# Helical Minibinder Recognition of a HEPN Domain

A tryptophan, with arginines close by in the sequence, marks a largely helical site on a HEPN domain-containing protein from Alphaproteobacteria. The starting design, a 72-residue minibinder, met this site with its second and third helices. Nothing here was measured: the structures were predicted, and every statement about binding was inferred from them.

Target sequence: MTPQAEASLVRARRDIDEARLIASLGLHGQAARSAYYAAFHAAEALIVERTGRIAKTHRGVHATFSRVTMDGDPGDRELWRTLPDAYRYKELADYSIDPDAIVRDTAAATLIDDATRFVARVAEMLAPPPSEA

Starting binder sequence: DEEIDEIVEALRRAAQGMNDRELDALYQELMDIFRRAFRRLRARGLRSREYELVERFFRKVIEMFEELDEEQ

In silico complex, binder last:
Amino acid sequence: MTPQAEASLVRARRDIDEARLIASLGLHGQAARSAYYAAFHAAEALIVERTGRIAKTHRGVHATFSRVTMDGDPGDRELWRTLPDAYRYKELADYSIDPDAIVRDTAAATLIDDATRFVARVAEMLAPPPSEA
Amino acid sequence: DEEIDEIVEALRRAAQGMNDRELDALYQELMDIFRRAFRRLRARGLRSREYELVERFFRKVIEMFEELDEEQ
């Protein structure tokens, strides 16, 4: 794992911690936004590690992440959904007058849980296997 | 299979006239279609002919968006 990928994962984990704190304050739109960016930065880490490239747009990150993961572990076949699913809430937070009145606590909680699993799985993909000889 | 290539080419032509917001909307709409398609077909098994066809279609669409991103 490169230093750049490691730094991105550290940021992703911090974003998850922040999302949980923000949600505990009742700011569910902003929490969902933070959950999206946690997953986004984890995806960027994997993309840079596997391809050496940086996508130019959010949808570019989503598409490249899907490509680099779809030939891997069959258990990861649903992983591609996290980014486009969460992106809608990032857009609500960016363009709504009061996103916290629109985004429900259950939706924010689901996105935070999904982002947590996403980041953890990406970290596993980037970590060397401990039993490899 | 030949029909998938024709559909993807039509999508590519339509996308060439789109701005960034229109491309985001198209991407989100297509991802919704694939999400629903994969969910419906999962009950049939991961190796069904229909599932494999949808997966090939999905792969071609994500490759299209990667290419569009590189062109910006």
């Amino acid at each position: 794992m490169t230093p750049q990928a490691e730094a991105s994962l550290v940021r992703a984990r911090r974003d998850i911690d922040e999302a949980r704190l923000i949600a505990s304050l009742g700011l569910h739109g902003q929490a969902a936004r933070s959950a999206y960016y946690a997953a986004f930065h984890a995806a960027e880490a994997l993309i840079v590690e596997r391809t050496g490239r940086i996508a130019k747009t959010h949808r570019g990150v989503h598409a490249t992440f899907s490509r680099v993961t779809m030939d891997g572990d069959p258990g990861d076949r649903e992983l591609w959904r996290t980014l486009p699913d969460a992106y809608r809430y990032k857009e609500l937070a960016d363009y709504s007058i009061d996103p916290d009145a629109i985004v429900r606590d259950t939706a924010a909680a689901t996105l935070i849980d999904d982002a947590t699993r996403f980041v953890a799985r990406v970290a596993e993909m980037l970590a060397p296997p401990p039993s490899e000889a | 299979d030949e029909e998938i290539d024709e559909i993807v080419e039509a999508l590519r032509r339509a996308a060439q006239g789109m701005n960034d917001r229109e491309l985001d909307a198209l991407y989100q709409e297509l991802m919704d279609i694939f999400r629903r398609a994969f969910r419906r077909l999962r009950a049939r098994g991961l190796r069904s002919r229909e599932y494999e066809l949808v997966e090939r279609f999905f792969r071609k669409v994500i490759e299209m968006f990667e290419e569009l991103d590189e062109e910006q």

Each mutant was made from, and compared with, the best design so far. Mutations always refer to the binder.

## 1. Asp24Leu/Gln28Leu

On the second helix, Asp24 formed a salt bridge with target Arg59 and a hydrogen bond to target Tyr87, while Gln28 rested on target Pro84 and Tyr87. The mutant was predicted to bind worse. Both leucines packed against the target, but Leu24 could supply neither polar interaction. That loss may have mattered, although the two mutations were not separated.

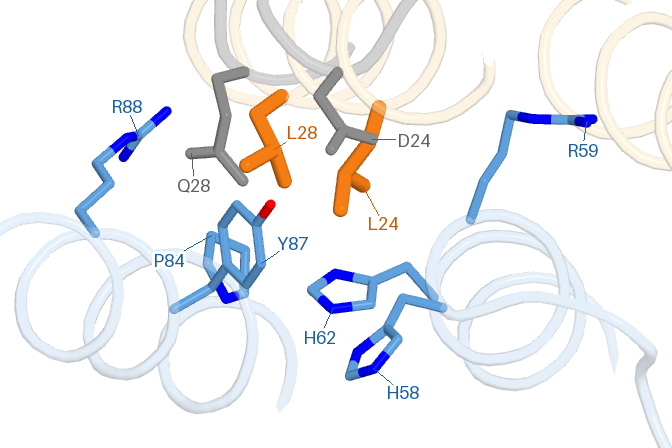
Asp24Leu/Gln28Leu near target Arg59, His62, Pro84 and Tyr87, with old side chains gray, new ones orange and target residues blue. In every panel, a dashed line is a polar contact in that particular model; the text counts only contacts that most of the models share.

## 2. Ile62Arg

Ile62, on the third helix, lay against target Ala63, Ser66 and Arg67. Arginine here was predicted to be severely deleterious. No reliable bound arrangement emerged, perhaps because a long cation suited neither the close packing nor the neighboring target arginine.

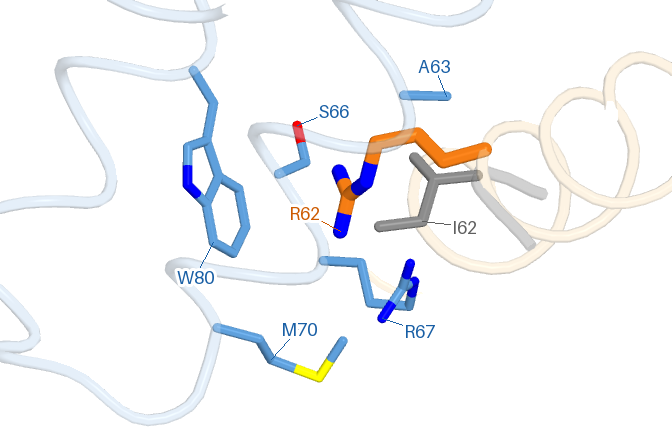
Ile62Arg with target Ala63, Ser66, Arg67, Met70 and Trp80.

## 3. Asp20Ser

Asp20, on the second helix, also paired with target Arg59. Its replacement was predicted to weaken binding. Serine kept hydrogen bonds to the arginine without the salt bridge, and binder Tyr27 lost its bond to the backbone of target Ala63. The small hydroxyl side chain may have been a poorer partner for the guanidinium group.

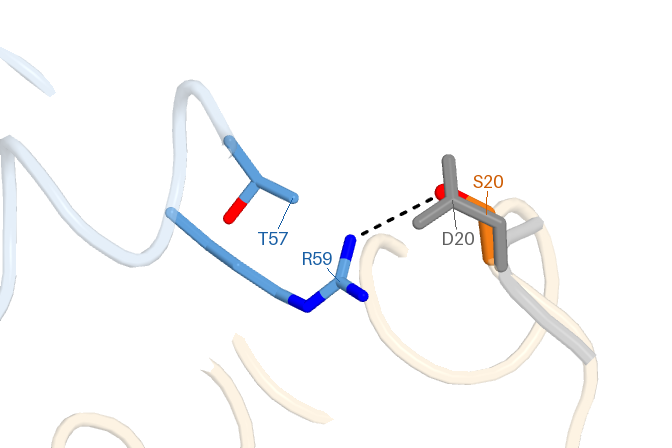
Asp20Ser beside target Thr57 and Arg59.

## 4. Asp69Gln

Near the end of the third helix, Asp69 hydrogen-bonded to the backbone of target Lys56 and Thr57 and to the Thr57 side chain, while packing against Lys56 and Gly60. The mutation was predicted to diminish binding sharply. Glutamine lost the packing and the Thr57 backbone bond, and binder Glu70 released target Lys56. This target loop probably favored a short carboxylate able to accept several hydrogen bonds at once.

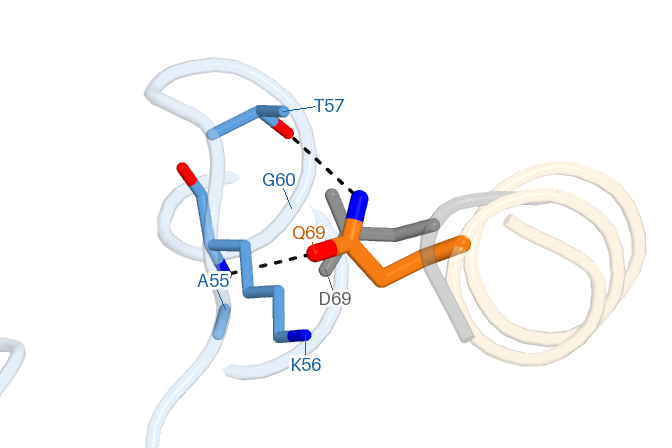
Asp69Gln with target Ala55, Lys56, Thr57 and Gly60.

## 5. Leu46Ile

Leu46, in a binder loop, only grazed target Arg77. The exchange was predicted to be neutral. Isoleucine made no lasting contact, suggesting that the original one had contributed little.

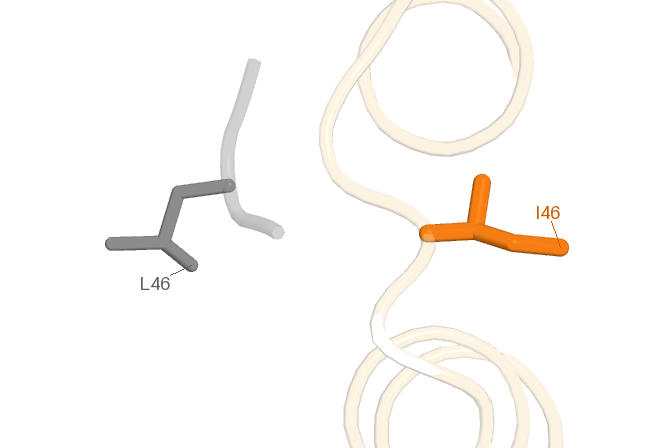
Leu46Ile, with the old binder overlaid on the new pose and no target residue close enough to draw.

## 6. Ile62Leu/Glu70Arg

Ile62 packed on target Ala63, Ser66 and Arg67; Glu70 formed a salt bridge with target Arg53 and a backbone hydrogen bond to target Lys56. This mutant was superior by the score and became the best design so far.

Leu62 retained the packing and also reached target Met70, while Arg70 kept the backbone bond but placed a positive charge near target Arg53. Binder Tyr27 and Glu63 gained packing on target Ala63 and Arg67, respectively. A better nonpolar fit may have outweighed the repulsion, but neither mutation was tested alone.

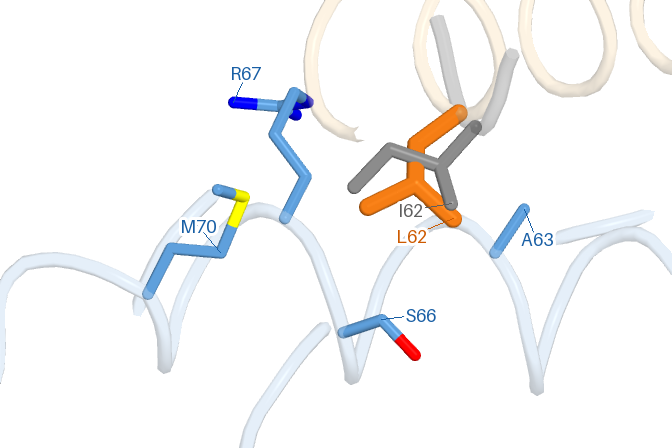
Ile62Leu among target Ala63, Ser66, Arg67 and Met70.

## 7. Glu66Met/Arg70Lys

Glu66 packed along target Ala63, Thr64 and Arg67, with a hydrogen bond to the threonine and a salt bridge to the arginine. Binder Arg70 lay by target Arg53 and Lys56. Predicted binding was essentially unchanged. Methionine preserved the packing, and lysine behaved much like arginine. A new salt bridge from binder Glu63 to target Arg67 may have offset the lost polar contacts.

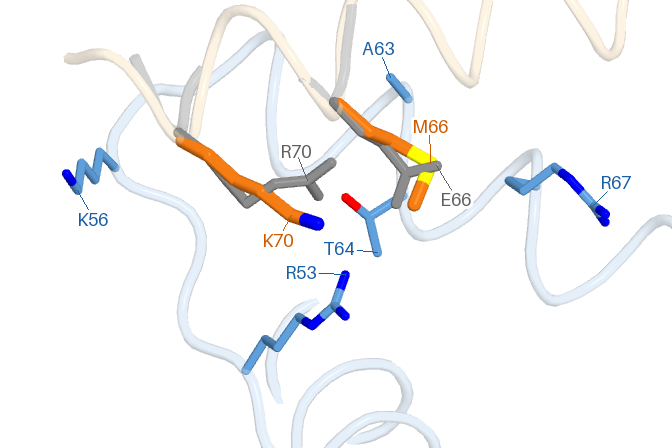
Glu66Met/Arg70Lys with target Arg53, Lys56, Ala63, Thr64 and Arg67.

## 8. Asp20Asn

Asp20 still held its salt bridge to target Arg59. The corresponding amide was predicted to bind about equally well. Asn20 made the same kinds of hydrogen bond as serine had, so lost charge alone did not explain the serine result. An aspartate-like shape may have mattered, though the two mutants had different parent designs.

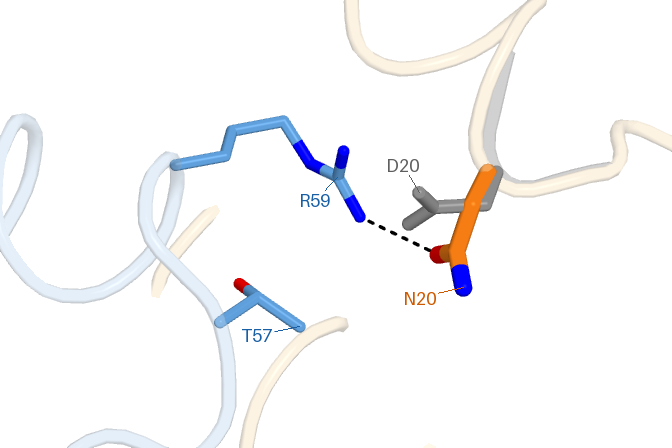
Asp20Asn beside target Thr57 and Arg59.

## 9. Leu23Ala

Leu23, on the second helix, leaned against target Arg59. Shortening it was predicted to boost binding, and the mutation was carried forward alongside Ile62Leu/Glu70Arg. Alanine still touched the arginine, binder Gln28 gained packing on target Tyr87, and binder Asp69 formed a salt bridge with target Arg53. Removing bulk may have let the helices settle more comfortably.

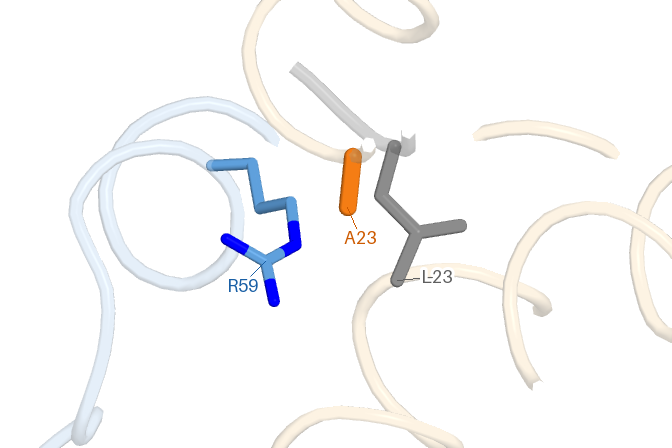
Leu23Ala against target Arg59.

## 10. Arg59Asn

The binder's own Arg59, on the third helix, packed on target Met70 and paired with target Asp71. The mutant was inferior by the score. Asparagine scarcely reached the methionine and lost the salt bridge, suggesting that arginine's length and charge were useful here.

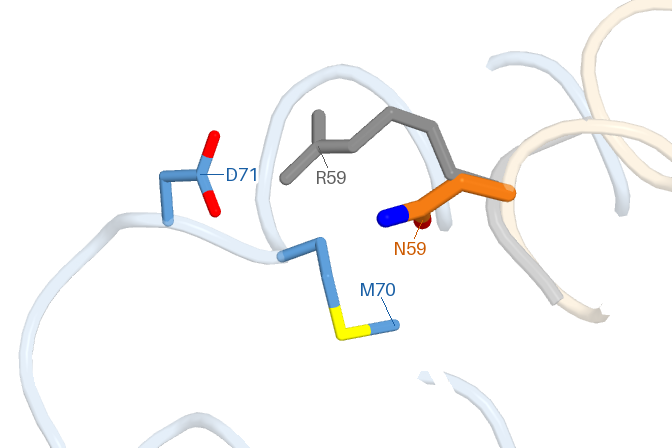
Binder Arg59Asn near target Met70 and Asp71.

## 11. Asp1Asn

Asp1, at the binder's amino terminus, had no persistent target contact. The change was predicted to be neutral. Asparagine likewise stayed out of the interface.

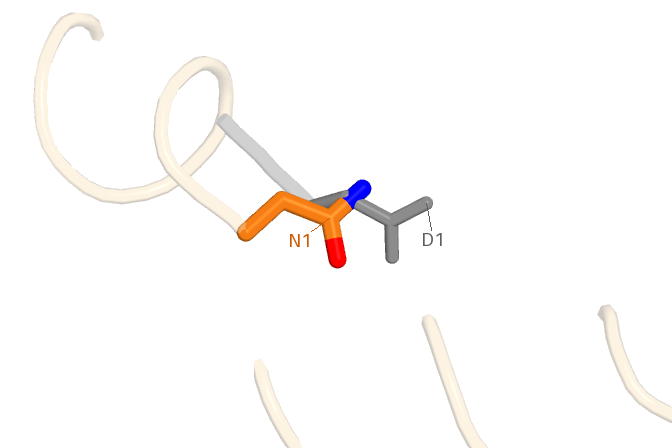
Asp1Asn, with no target residue near enough to show.

## 12. Arg35Asp/Glu55Arg

Arg35, on the second helix, packed against the like-charged target Arg81 and paired with target Asp85. Glu55, on the third, paired with target Arg77. Reversing both charges left predicted binding about the same. Asp35 packed on target Trp80 and Arg81, while Arg55 found target Asp71 and the Met70 backbone. The mixed charges of this region apparently offered alternative partners.

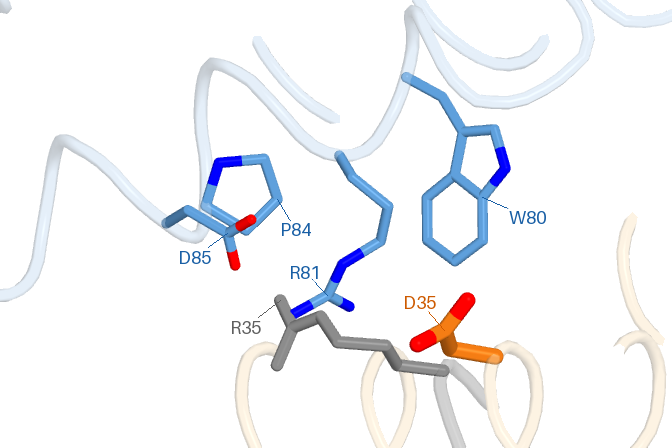
Arg35Asp with target Trp80, Arg81, Pro84 and Asp85.

## 13. Glu6Ala

Glu6 sat on the first helix without a stable target contact. Alanine was predicted to neither strengthen nor weaken binding appreciably. It too remained clear of the target.

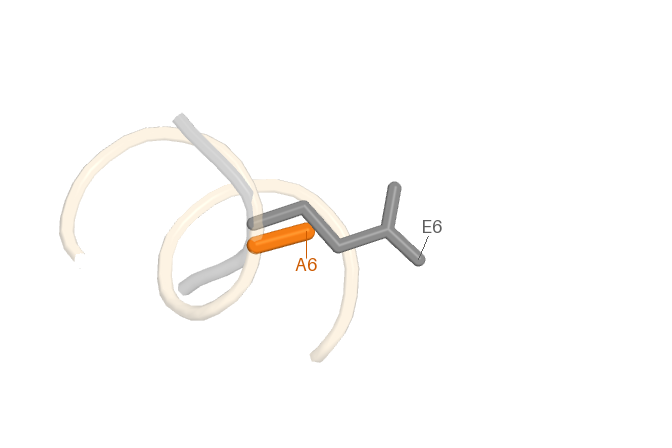
Glu6Ala, with no target residue within drawing range.

## 14. Arg12Lys/Glu55Arg

Arg12, on the first helix, did not engage the target, whereas Glu55 paired with target Arg77. The mutant was comparable by the score. Lys12 stayed disengaged, and Arg55 again reached target Met70 and Asp71, perhaps compensating for its unfavorable proximity to Arg77.

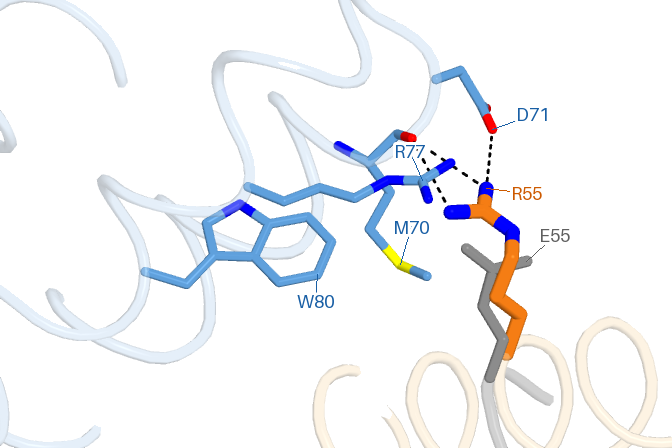
Glu55Arg with target Met70, Asp71, Arg77 and Trp80.

## 15. Asp20Phe/Gln28Arg

Asp20 held target Arg59 through a salt bridge and a backbone hydrogen bond, and Gln28 lay on target Pro84 and Tyr87. The mutant was predicted to bind far worse. It could not be placed on the target with confidence. Crowding by the ring or repulsion between Arg28 and target Arg88 were possible causes, but neither was isolated.

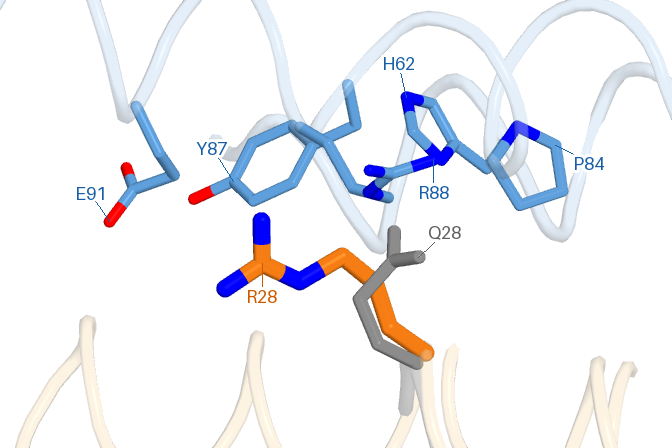
Gln28Arg, with the mutant overlaid on the earlier design's pose, near target Pro84, Tyr87, Arg88 and Glu91.

## 16. Leu46Asp/Glu67Arg

Neither Leu46 in the loop nor Glu67 on the third helix now touched the target consistently. Together the mutations were predicted to be neutral. The new residues also made no lasting contacts. Binder Asp69 lost its salt bridge to target Arg53, suggesting that this pairing was dispensable.

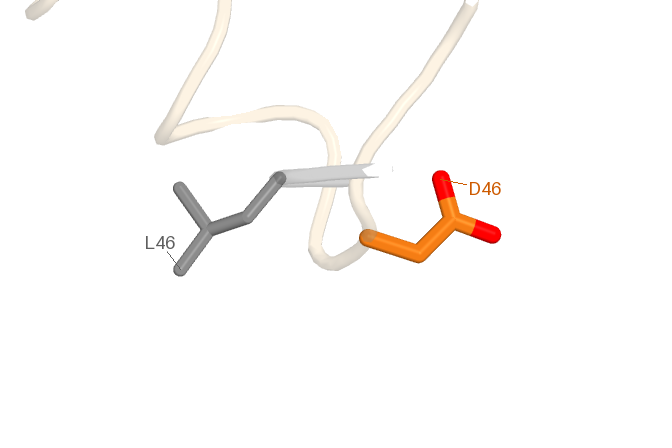
Leu46Asp, with the old binder overlaid on the new pose and no target residue close enough to show.

## 17. Arg35Asp/Phe58Lys

Arg35 contacted target Arg81 and Asp85, while Phe58, on the third helix, packed on target Met70 and Trp80. Little change in binding was predicted. Lys58 kept only the tryptophan contact, and Asp35 paired with target Arg81 while approaching the like-charged Glu78. Gains and losses may have canceled.

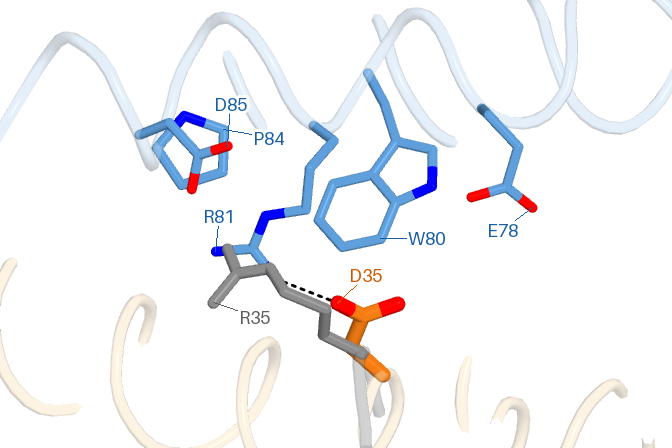
Arg35Asp with target Glu78, Trp80, Arg81, Pro84 and Asp85.

## 18. Glu55Asp

Glu55 reached across to form a salt bridge with target Arg77. The shorter acid was predicted to bind about as well. Asp55 had no sustained target contact, implying that the bridge added little.

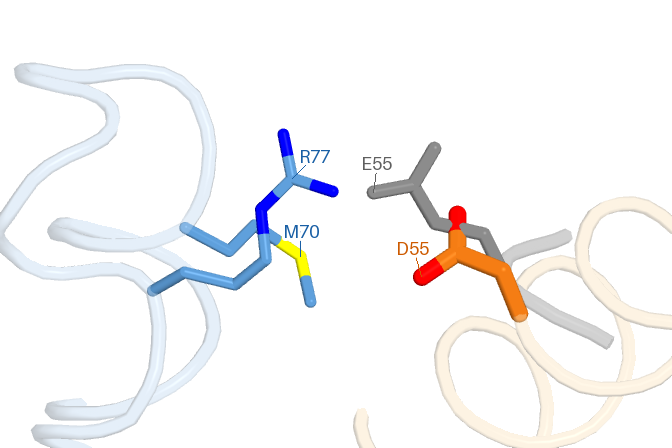
Glu55Asp near target Met70 and Arg77.

## What the target wants from a binder

The best design overall carried Leu23Ala/Ile62Leu/Glu70Arg. It was predicted to bind far better than the starting design, with a confidently modelled interface.

Final binder sequence: DEEIDEIVEALRRAAQGMNDREADALYQELMDIFRRAFRRLRARGLRSREYELVERFFRKVLEMFEELDREQ

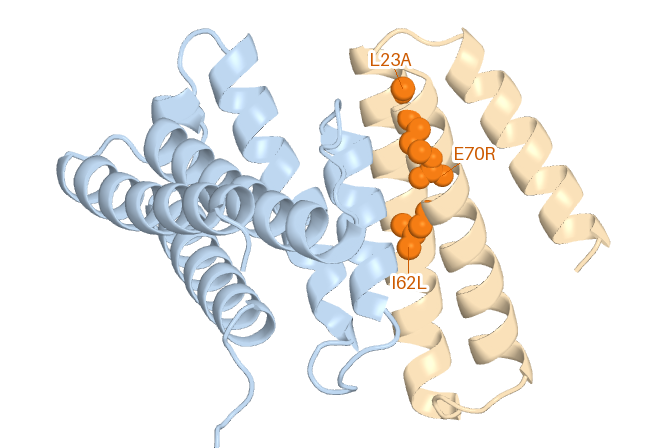
The final complex, with the target pale blue, the binder pale orange and side chains that differ from the start as orange spheres.

Around target Arg59, the predictions favored aspartate or asparagine at binder position 20 and a small alanine at 23. They also supported retaining Asp24 and Gln28, though these were changed only in double mutants. On the third helix they favored a short carboxylate at 69 for the target's Lys56–Thr57 loop, a nonpolar residue at 62, and a long, positive side chain at 59 to reach target Met70 and Asp71. Leu62 and Arg70 were favored as a pair.

Binder Tyr27, Met31, Phe38 and Phe65 supplied further packing, with Met31 and Phe38 against target Trp80, but none was varied. Positions 35, 55, 58 and 66 accepted different chemistry in the combinations tried, as did positions outside the interface.

The predictions argued most strongly against arginine at 62, glutamine at 69 and the combination of phenylalanine at 20 with arginine at 28. They also disfavored serine at 20, asparagine at 59 and paired leucines at 24 and 28.